User: The target is a bacterial DUF503 domain-containing protein: MVVVGAVKIELYIHGAQGLKEKRSVVKRVLNRLRENFPVSAAEVEDMDLHQKAVIACALVTNDKSHANSVLDKLVDYLVGTGLCEVGRASIELINL

The starting binder is a nanobody, numbered sequentially along its chain: QVQLVESGGGLVQPGRSLRLSCAASGYDIKDYIMAWYRQAPGKQRELVASISLLGGTKYADSVKGRFTISRDNGKNTVYLQMNSLKPEDTAVYYCNVINPGYWGQGTQVTVSS

A model of the two together, with the target as the first chain:
């Protein structure tokens, strides 16, 4: 059984004064997530907005419970960093 | 328009229980980390409990073992079961997303002989 776990997360960077500053914060977020969780991560939507970004993270496993646990903890971790405001987040599991 | 309505507060004696409810409309709580906060007279508002997207819970030390946060995504509702209530739990209780930008009216809980 092959499971792909994915989460899409809205980020708000209220203090960003331009696109360059927003992207710097997003890069820090993505690096922190890759360093602490076994995921691939990228910015996927709202790339031209100065104070909003949408990122996604994904992992491959054979265990649905593991995928859920990693992604749930990932969102909690991100909130705890205080790097930006975390808005809507949604976890989805896909069987291949 | 997003709206969160807290209910279930009241006056109870020490040692008794209350169950608070928070009904949400205008968005799906399933996509948010939800929390209960409280503010007692003369004190800063504090986080009481939070519940992650998939049901993981965290509690303030002062309520751990006595309070239980839960969510029913199907009813778009968050709950706080408060057992073994103490006078120190007297406060206005607020339901919200984690780290909110605004606050509603909340629901008053008073624990007194």
């Amino acid at each position: 059984m092959v499971v792909v776990g994915a989460v899409k997360i809205e980020l708000y960077i209220h203090g960003a004064q331009g696109l360059k500053e927003k992207r710097s914060v997003v890069k820090r977020v993505l690096n922190r997530l890759r360093e602490n969780f076994p995921v691939s991560a990228a910015e996927v939507e709202d790339m031209d907005l100065h104070q909003k970004a949408v990122i996604a993270c994904a992992l491959v496993t054979n265990d649905k419970s593991h995928a859920n646990s990693v992604l749930d903890k990932l969102v909690d971790y991100l909130v705890g960093t205080g790097l930006c405001e975390v808005g809507r987040a949604s976890i989805e599991l896909i069987n291949l | 328009q997003v709206q969160l309505v807290e209910s279930g507060g009241g006056l109870v004696q020490p040692g008794r229980s209350l169950r608070l409810s928070c009904a949400a409309s205008g968005y799906d709580i399933k996509d948010y980390i939800m929390a209960w906060y409280r503010q007692a007279p003369g004190k800063q508002r504090e986080l009481v409990a939070s519940i992650s997207l998939l049901g993981g819970t965290k509690y303030a030390d002062s309520v751990k073992g006595r309070f239980t946060i839960s969510r029913d995504n199907g009813k778009n509702t968050v709950y706080l079961q408060m057992n073994s209530l103490k006078p120190e739990d007297t406060a206005v209780y607020y339901c919200n997303v984690i780290n909110p930008g605004y606050w509603g009216q909340g629901t008053q809980v008073t624990v007194s002989s």

All structures and binding effects discussed here are predictions, with no measurements behind them.

In round 1, is the binder's P100N variant predicted to bind the target more strongly?

Model: Yes, it is predicted to bind more strongly, and it becomes the incumbent, the design that further edits build on. P100, in CDR3, has no lasting contact with the target, and N100 only grazes target E85. So faint a contact explains little, though replacing a rigid proline may let the loop settle more comfortably.

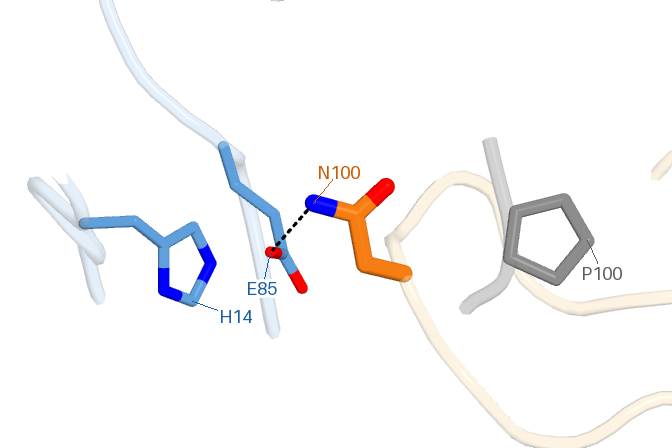
P100N is shown with the old side chain in gray, the new one in orange and target H14 and E85 in blue. Only one of the repeated predictions is pictured each time, with dashes for its possible hydrogen bonds; the description keeps to bonds found in a majority of the models.

User: For round 2, does G56R tend to improve or spoil binding?

Model: It tends to improve predicted binding, so R56 joins the incumbent. G56, in CDR2, only brushes target D72. The arginine forms salt bridges with target D72 and D76, hydrogen bonds to the backbone of D72 and rests against K73. Its long, positive side chain seems well matched to acidic residues one helical turn apart.

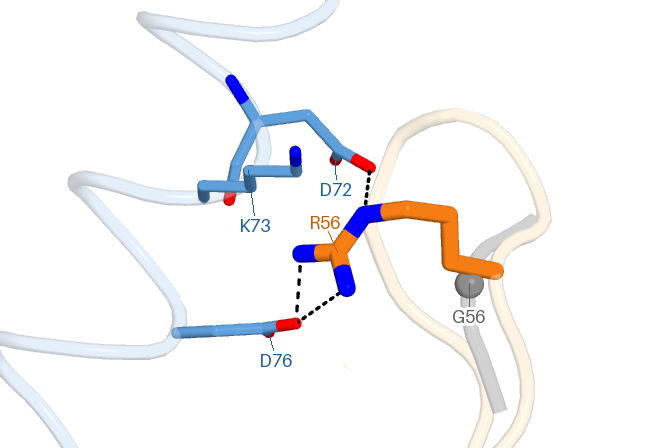
G56R is shown beside target D72, K73 and D76.

User: Would R56Q, in round 3, make this binder worse or better?

Model: Worse, by prediction, so R56 stays. Glutamine gives up the salt bridges to target D72 and D76, the backbone hydrogen bond and the packing against K73, leaving a glancing touch on D72. It is polar but neutral, which suggests that arginine's charge and reach are what count.

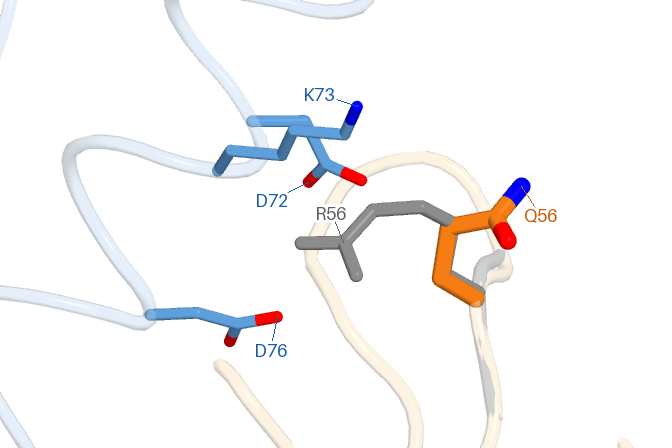
R56Q appears with target D72, K73 and D76.

User: In round 4, is the D31I variant predicted to bind more strongly?

Model: No, it is predicted to bind far more weakly and is dropped. In the incumbent, D31 of CDR1 lies against target R88 and forms a salt bridge with it, while its backbone hydrogen bonds to that of target A89. With isoleucine, the binder has no reliable placement, so it is unclear whether the lost contacts or the new shape is responsible.

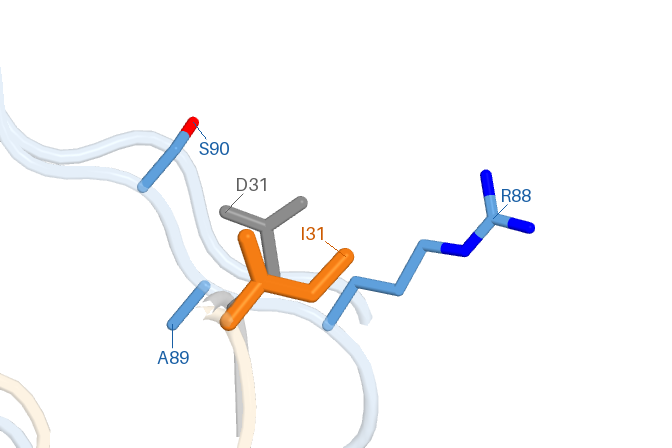
D31I is drawn with target R88, A89 and S90.

User: Round 5 is Y32A. Does it tend to improve binding or spoil it?

Model: It spoils predicted binding severely, and the incumbent stands. The binder's Y32 lies against target G87 and R88, whereas the alanine variant has no dependable binding geometry. Glycine leaves the target's strand backbone exposed, and a broad ring can probably cover that surface as a methyl group cannot.

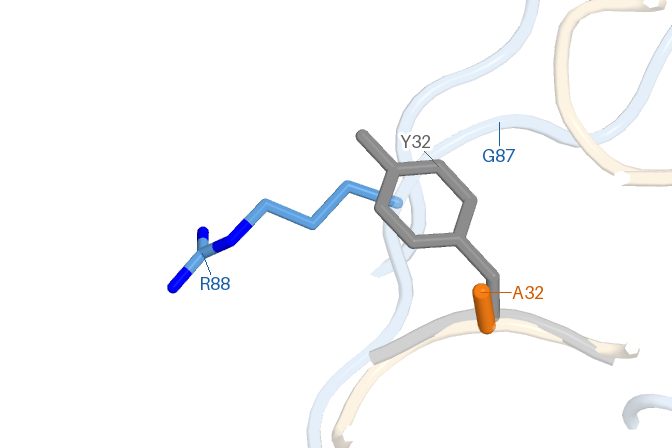
Y32A, laid onto the earlier design's pose, is shown with target G87 and R88.

User: Would D31F and T57P together, in round 6, make the binder worse or better?

Model: Better, in the predictions, and both edits enter the incumbent. F31 loses the salt bridge to target R88 but still packs there, keeps the backbone hydrogen bond to A89 and adds contact with S90. Binder position 57 makes no steady contact as either threonine or proline. Wider coverage of the strand by the ring is a plausible cause, but proline could also stiffen CDR2, so neither edit can take the credit alone.

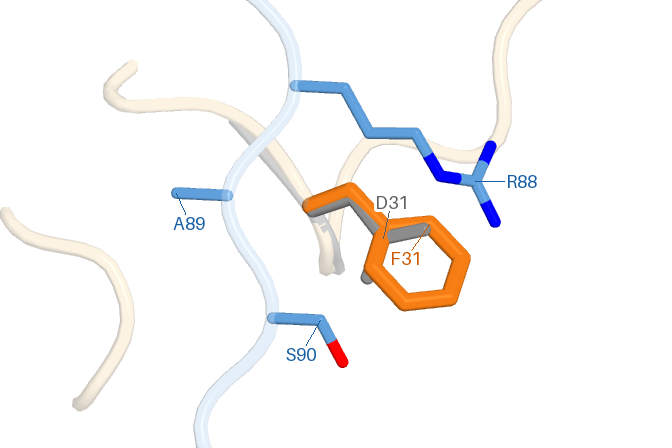
D31F is shown against target R88, A89 and S90.

User: Is the Y32D variant of round 7 predicted to bind more strongly?

Model: No, its predicted binding is much weaker, so Y32 remains. The tyrosine's fit against target G87 and R88 gives way to an uncertain placement of the whole binder. An acid might look like a partner for R88, but its charge apparently cannot replace the ring's surface.

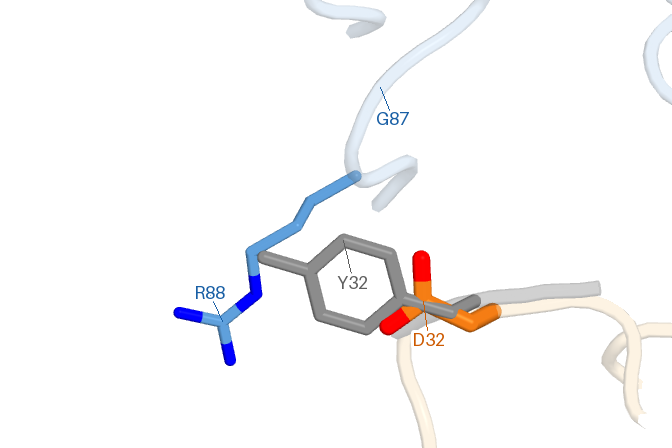
Y32D appears beside target G87 and R88.

User: Round 8 pairs N99R with N100G. Do they tend to improve or spoil binding?

Model: They seem to do neither in the predictions, and the incumbent is unchanged. The binder's N99 skims target V79 and E85, while R99 hydrogen bonds to the backbone of V79. N100 has no persistent contact in this incumbent, and G100 makes none either. The new bond may be worth little, or the edits may offset each other.

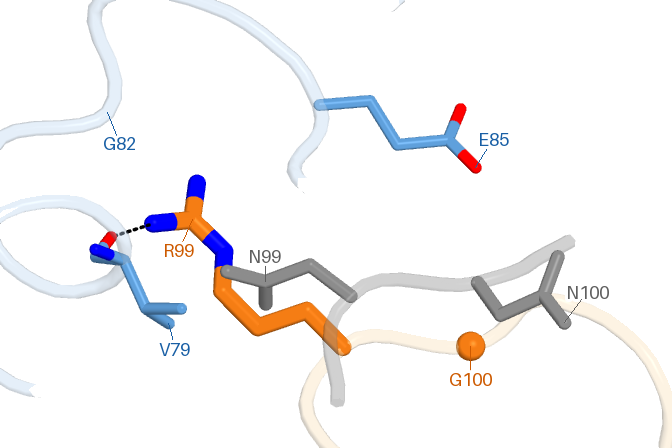
N99R and N100G are drawn with target V79, G82 and E85.

User: Hypothetically, would I33R in round 9 make binding worse or better?

Model: Far worse, as computed, so it is not kept. I33, in CDR1, sits against V75 and D76 on the target's helix. Arginine gains a salt bridge with D76 but loses that packing. The likely lesson is that a compact, nonpolar fit matters more here than another charge pair.

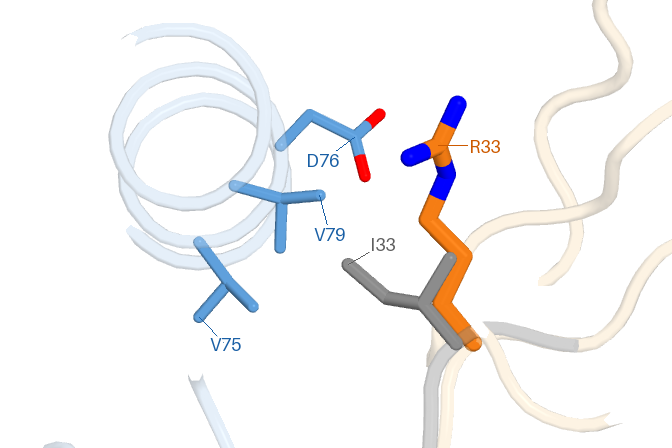
I33R is shown with target V75, D76 and V79.

User: In round 10, is the N100S variant predicted to bind more strongly?

Model: No, its predicted binding is comparable, and N100 stays. Neither asparagine nor serine holds a contact with the target here. That fits the idea that the gain in round 1 comes from removing proline more than from any particular bond made by asparagine.

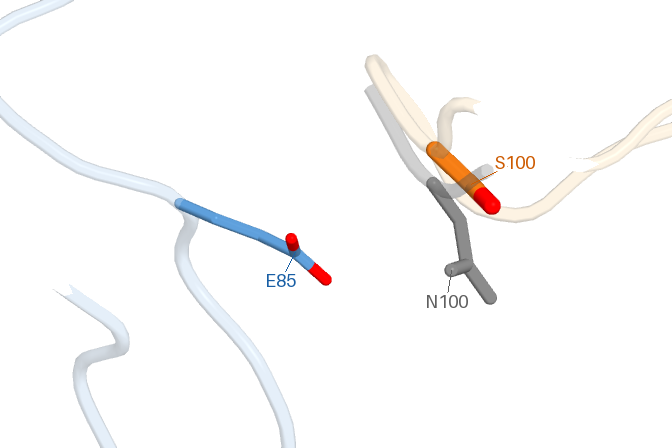
N100S appears with target E85.

User: Do S52N and I98V, in round 11, tend to improve or spoil binding?

Model: They are predicted to spoil it badly, and both are discarded. The binder's S52 hydrogen bonds to target D72, and its I98 leans on target V79. The variant cannot be placed with confidence. Asparagine may crowd the serine's site, and the shorter valine may fall short of V79, but their effects cannot be separated.

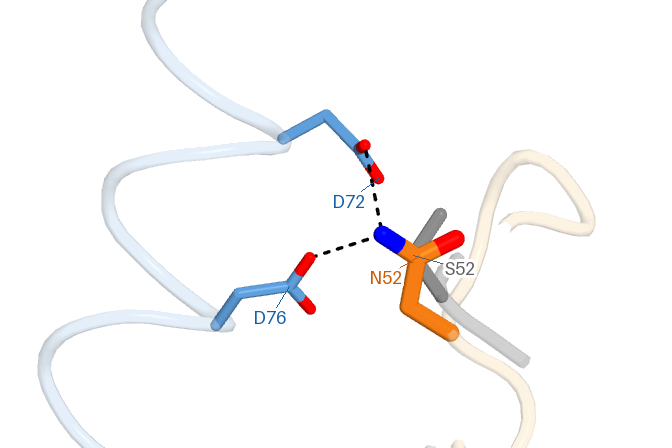
S52N is drawn beside target D72 and D76.

User: Would F31S with Y32N make the binder worse or better in round 12?

Model: Much worse, by prediction, so the incumbent holds. S31 keeps the packing on target R88 and the backbone pairing with A89, even adding a hydrogen bond to the A89 backbone, but it loses S90. N32 only grazes target G87 and R88, where tyrosine packs. Removing both rings probably costs more surface contact than the added bond repays.

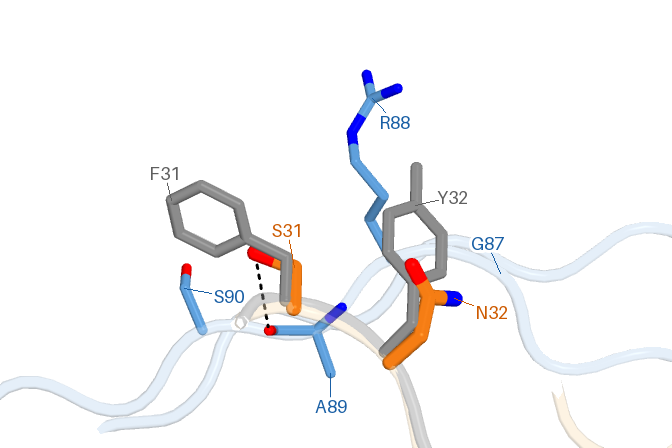
F31S and Y32N are shown along target G87, R88, A89 and S90.

User: For round 13, is the Y32F variant predicted to bind more strongly?

Model: No, it is expected to bind about as well, and the incumbent keeps Y32. Phenylalanine covers target G87 and R88 just as tyrosine does. Set beside the alanine and aspartate variants, this suggests that the aromatic ring does the work and the hydroxyl is dispensable.

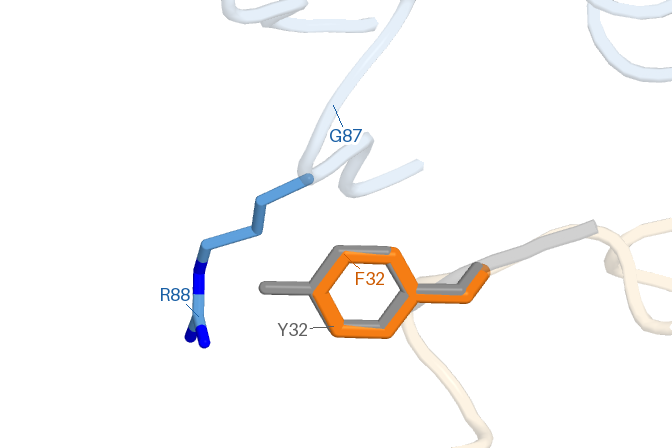
Y32F appears against target G87 and R88.

User: Does L53R, in round 14, tend to improve or spoil binding?

Model: It spoils modelled binding by a wide margin and is set aside. L53, in CDR2, nestles among target V75, A89 and I91, where helix meets strand, and its backbone hydrogen bonds to D72. The arginine variant finds no convincing position, plausibly because a charged group is costly to bury in that nonpolar patch.

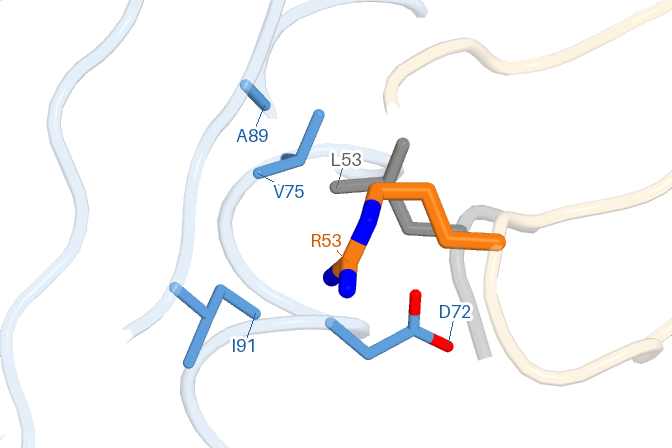
L53R is shown among target D72, V75, A89 and I91.

User: Round 15 combines Y32I and S52G. Would binding be worse or better?

Model: Far worse, in the predictions, and neither is carried forward. The incumbent's Y32 covers target G87 and R88 and its S52 bonds to target D72, while the variant's contacts are too uncertain to read. Isoleucine lacks the flat ring and glycine lacks the hydroxyl, so either loss could be responsible.

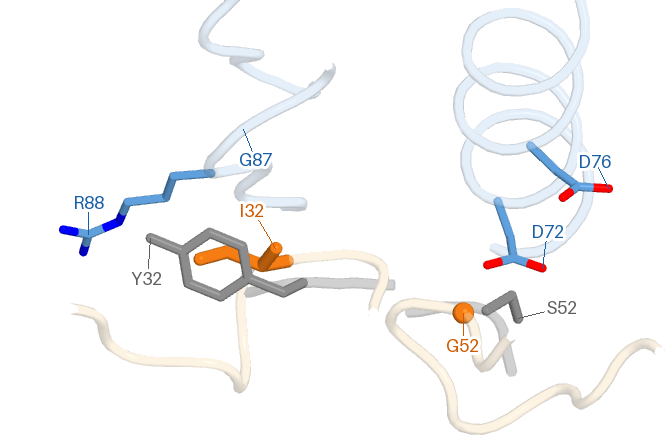
Y32I and S52G are drawn with target D72, D76, G87 and R88.

User: In round 16, is the variant with L53F and L54M predicted to bind more strongly?

Model: No, it is predicted to bind much more weakly, so both leucines stay. F53 still contacts target V75, A89 and I91 but loses the backbone hydrogen bond to D72. M54, like L54, lies against target N68, D72 and I91 and bonds to D72 through its backbone. The bulkier ring may push the loop out of position, although methionine could contribute too.

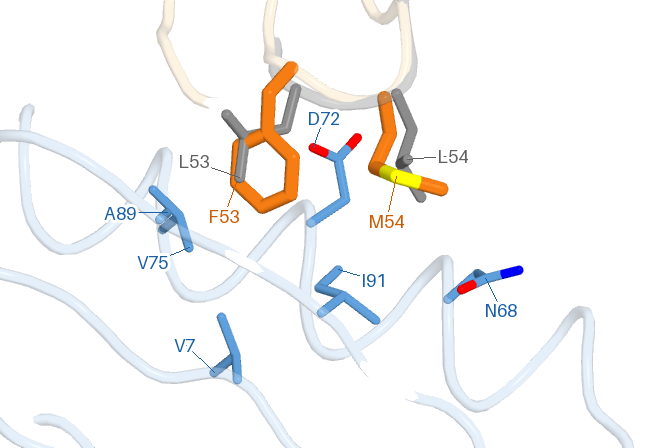
L53F and L54M appear with target V7, N68, D72, V75, A89 and I91.

User: Do S52E and N99F tend to improve or spoil binding in round 17?

Model: They spoil computed binding heavily, leaving the incumbent as it is. S52 hydrogen bonds to target D72 and N99 lightly touches target V79 and E85, but the variant has no trustworthy arrangement on the target. Glutamate would put a negative charge beside D72, so repulsion is a reasonable guess, with the effect of F99 unresolved.

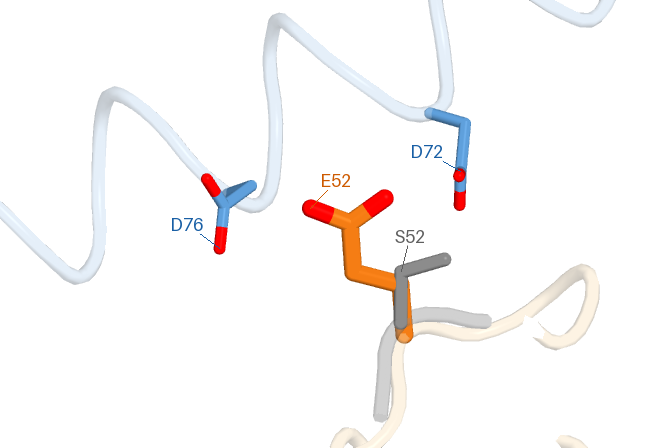
S52E is shown beside target D72 and D76.

User: Hypothetically, would L53F with R56L be worse or better in round 18?

Model: Much worse for predicted binding, and the pair is dropped. The incumbent's L53 fits against target V75, A89 and I91, and its R56 pairs with target D72 and D76. No reliable complex emerges for the variant. Leucine cannot form those salt bridges, and phenylalanine may again be too bulky.

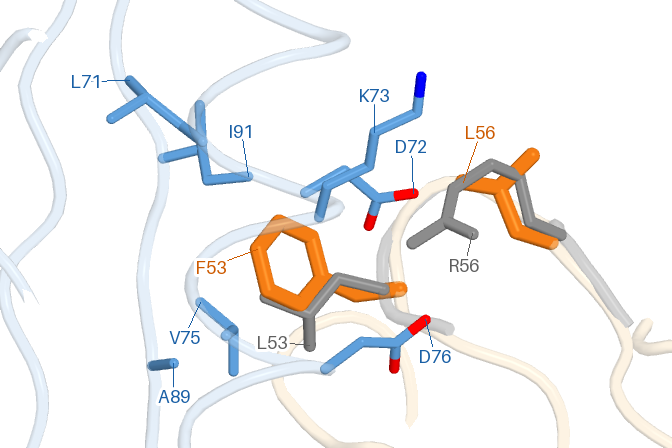
L53F and R56L, laid onto the earlier design's pose, are shown with target residues including D72, V75, D76, A89 and I91.

User: In round 19, is the variant with F31L and L53F predicted to bind more strongly?

Model: No, it is expected to bind far more weakly, so the incumbent stays. F31 spans target R88 and S90, and L53 fills the patch at target V75, A89 and I91, while the variant's placement is uncertain. Every variant containing L53F fares much worse, which casts suspicion on that edit, though it never appears alone.

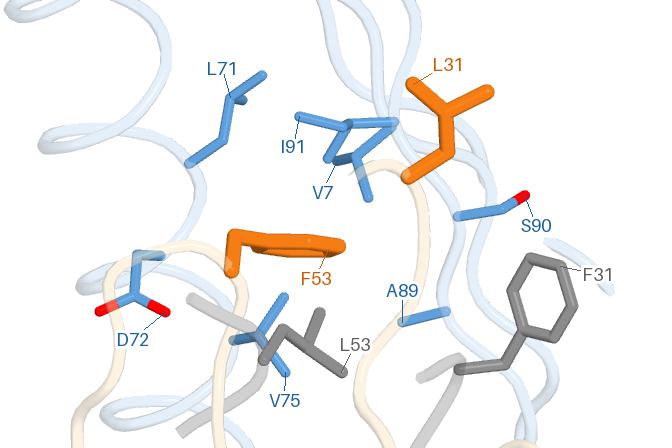
L53F and F31L are drawn with target residues including D72, V75, A89, S90 and I91.

User: Which design is best overall, and what does this target want from a binder?

Model: The best is the incumbent from round 6, carrying D31F, G56R, T57P and P100N. It is predicted to bind far better than the starting design, with a confidently modelled interface.

Its sequence is: QVQLVESGGGLVQPGRSLRLSCAASGYDIKFYIMAWYRQAPGKQRELVASISLLGRPKYADSVKGRFTISRDNGKNTVYLQMNSLKPEDTAVYYCNVINNGYWGQGTQVTVSS

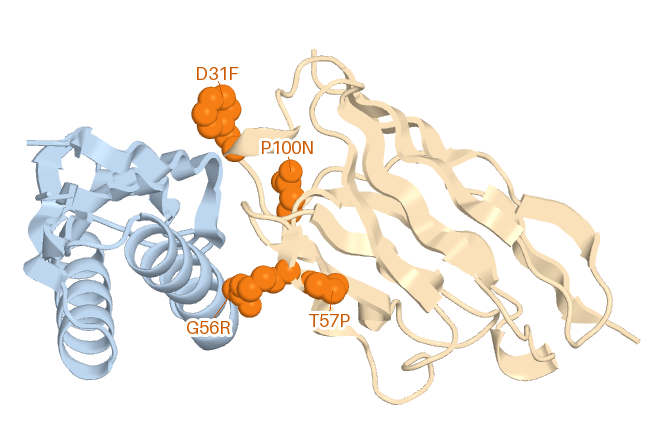
The whole final complex is shown with the target in pale blue, the binder in pale orange and the side chains that differ from the start as orange spheres.

The predictions favor a binder that grips both the target's helix and its neighboring strand, mainly through CDR1 and CDR2. Along the strand, they favor tyrosine or phenylalanine at binder position 32, over target G87 and R88. Binder position 31 pairs its backbone with target A89, and phenylalanine does well there in combination with P57.

Toward the helix, they favor aliphatic side chains: binder I33 on target V75, binder L53 and L54 around target I91, and binder I98 on target V79, though positions 54 and 98 are only edited alongside others. The target's acidic D72 and D76 suit arginine at binder position 56 and, judging from paired edits, a small hydrogen bond donor such as serine at 52. Binder positions 99 and 100 contribute little direct contact and tolerate some change.

The predictions argue against isoleucine at binder position 31, losing the ring at 32, arginine at 33 or 53, losing the positive charge at 56 and proline at 100. Less certainly, they also disfavor replacing S52 or putting a bulky ring at 53.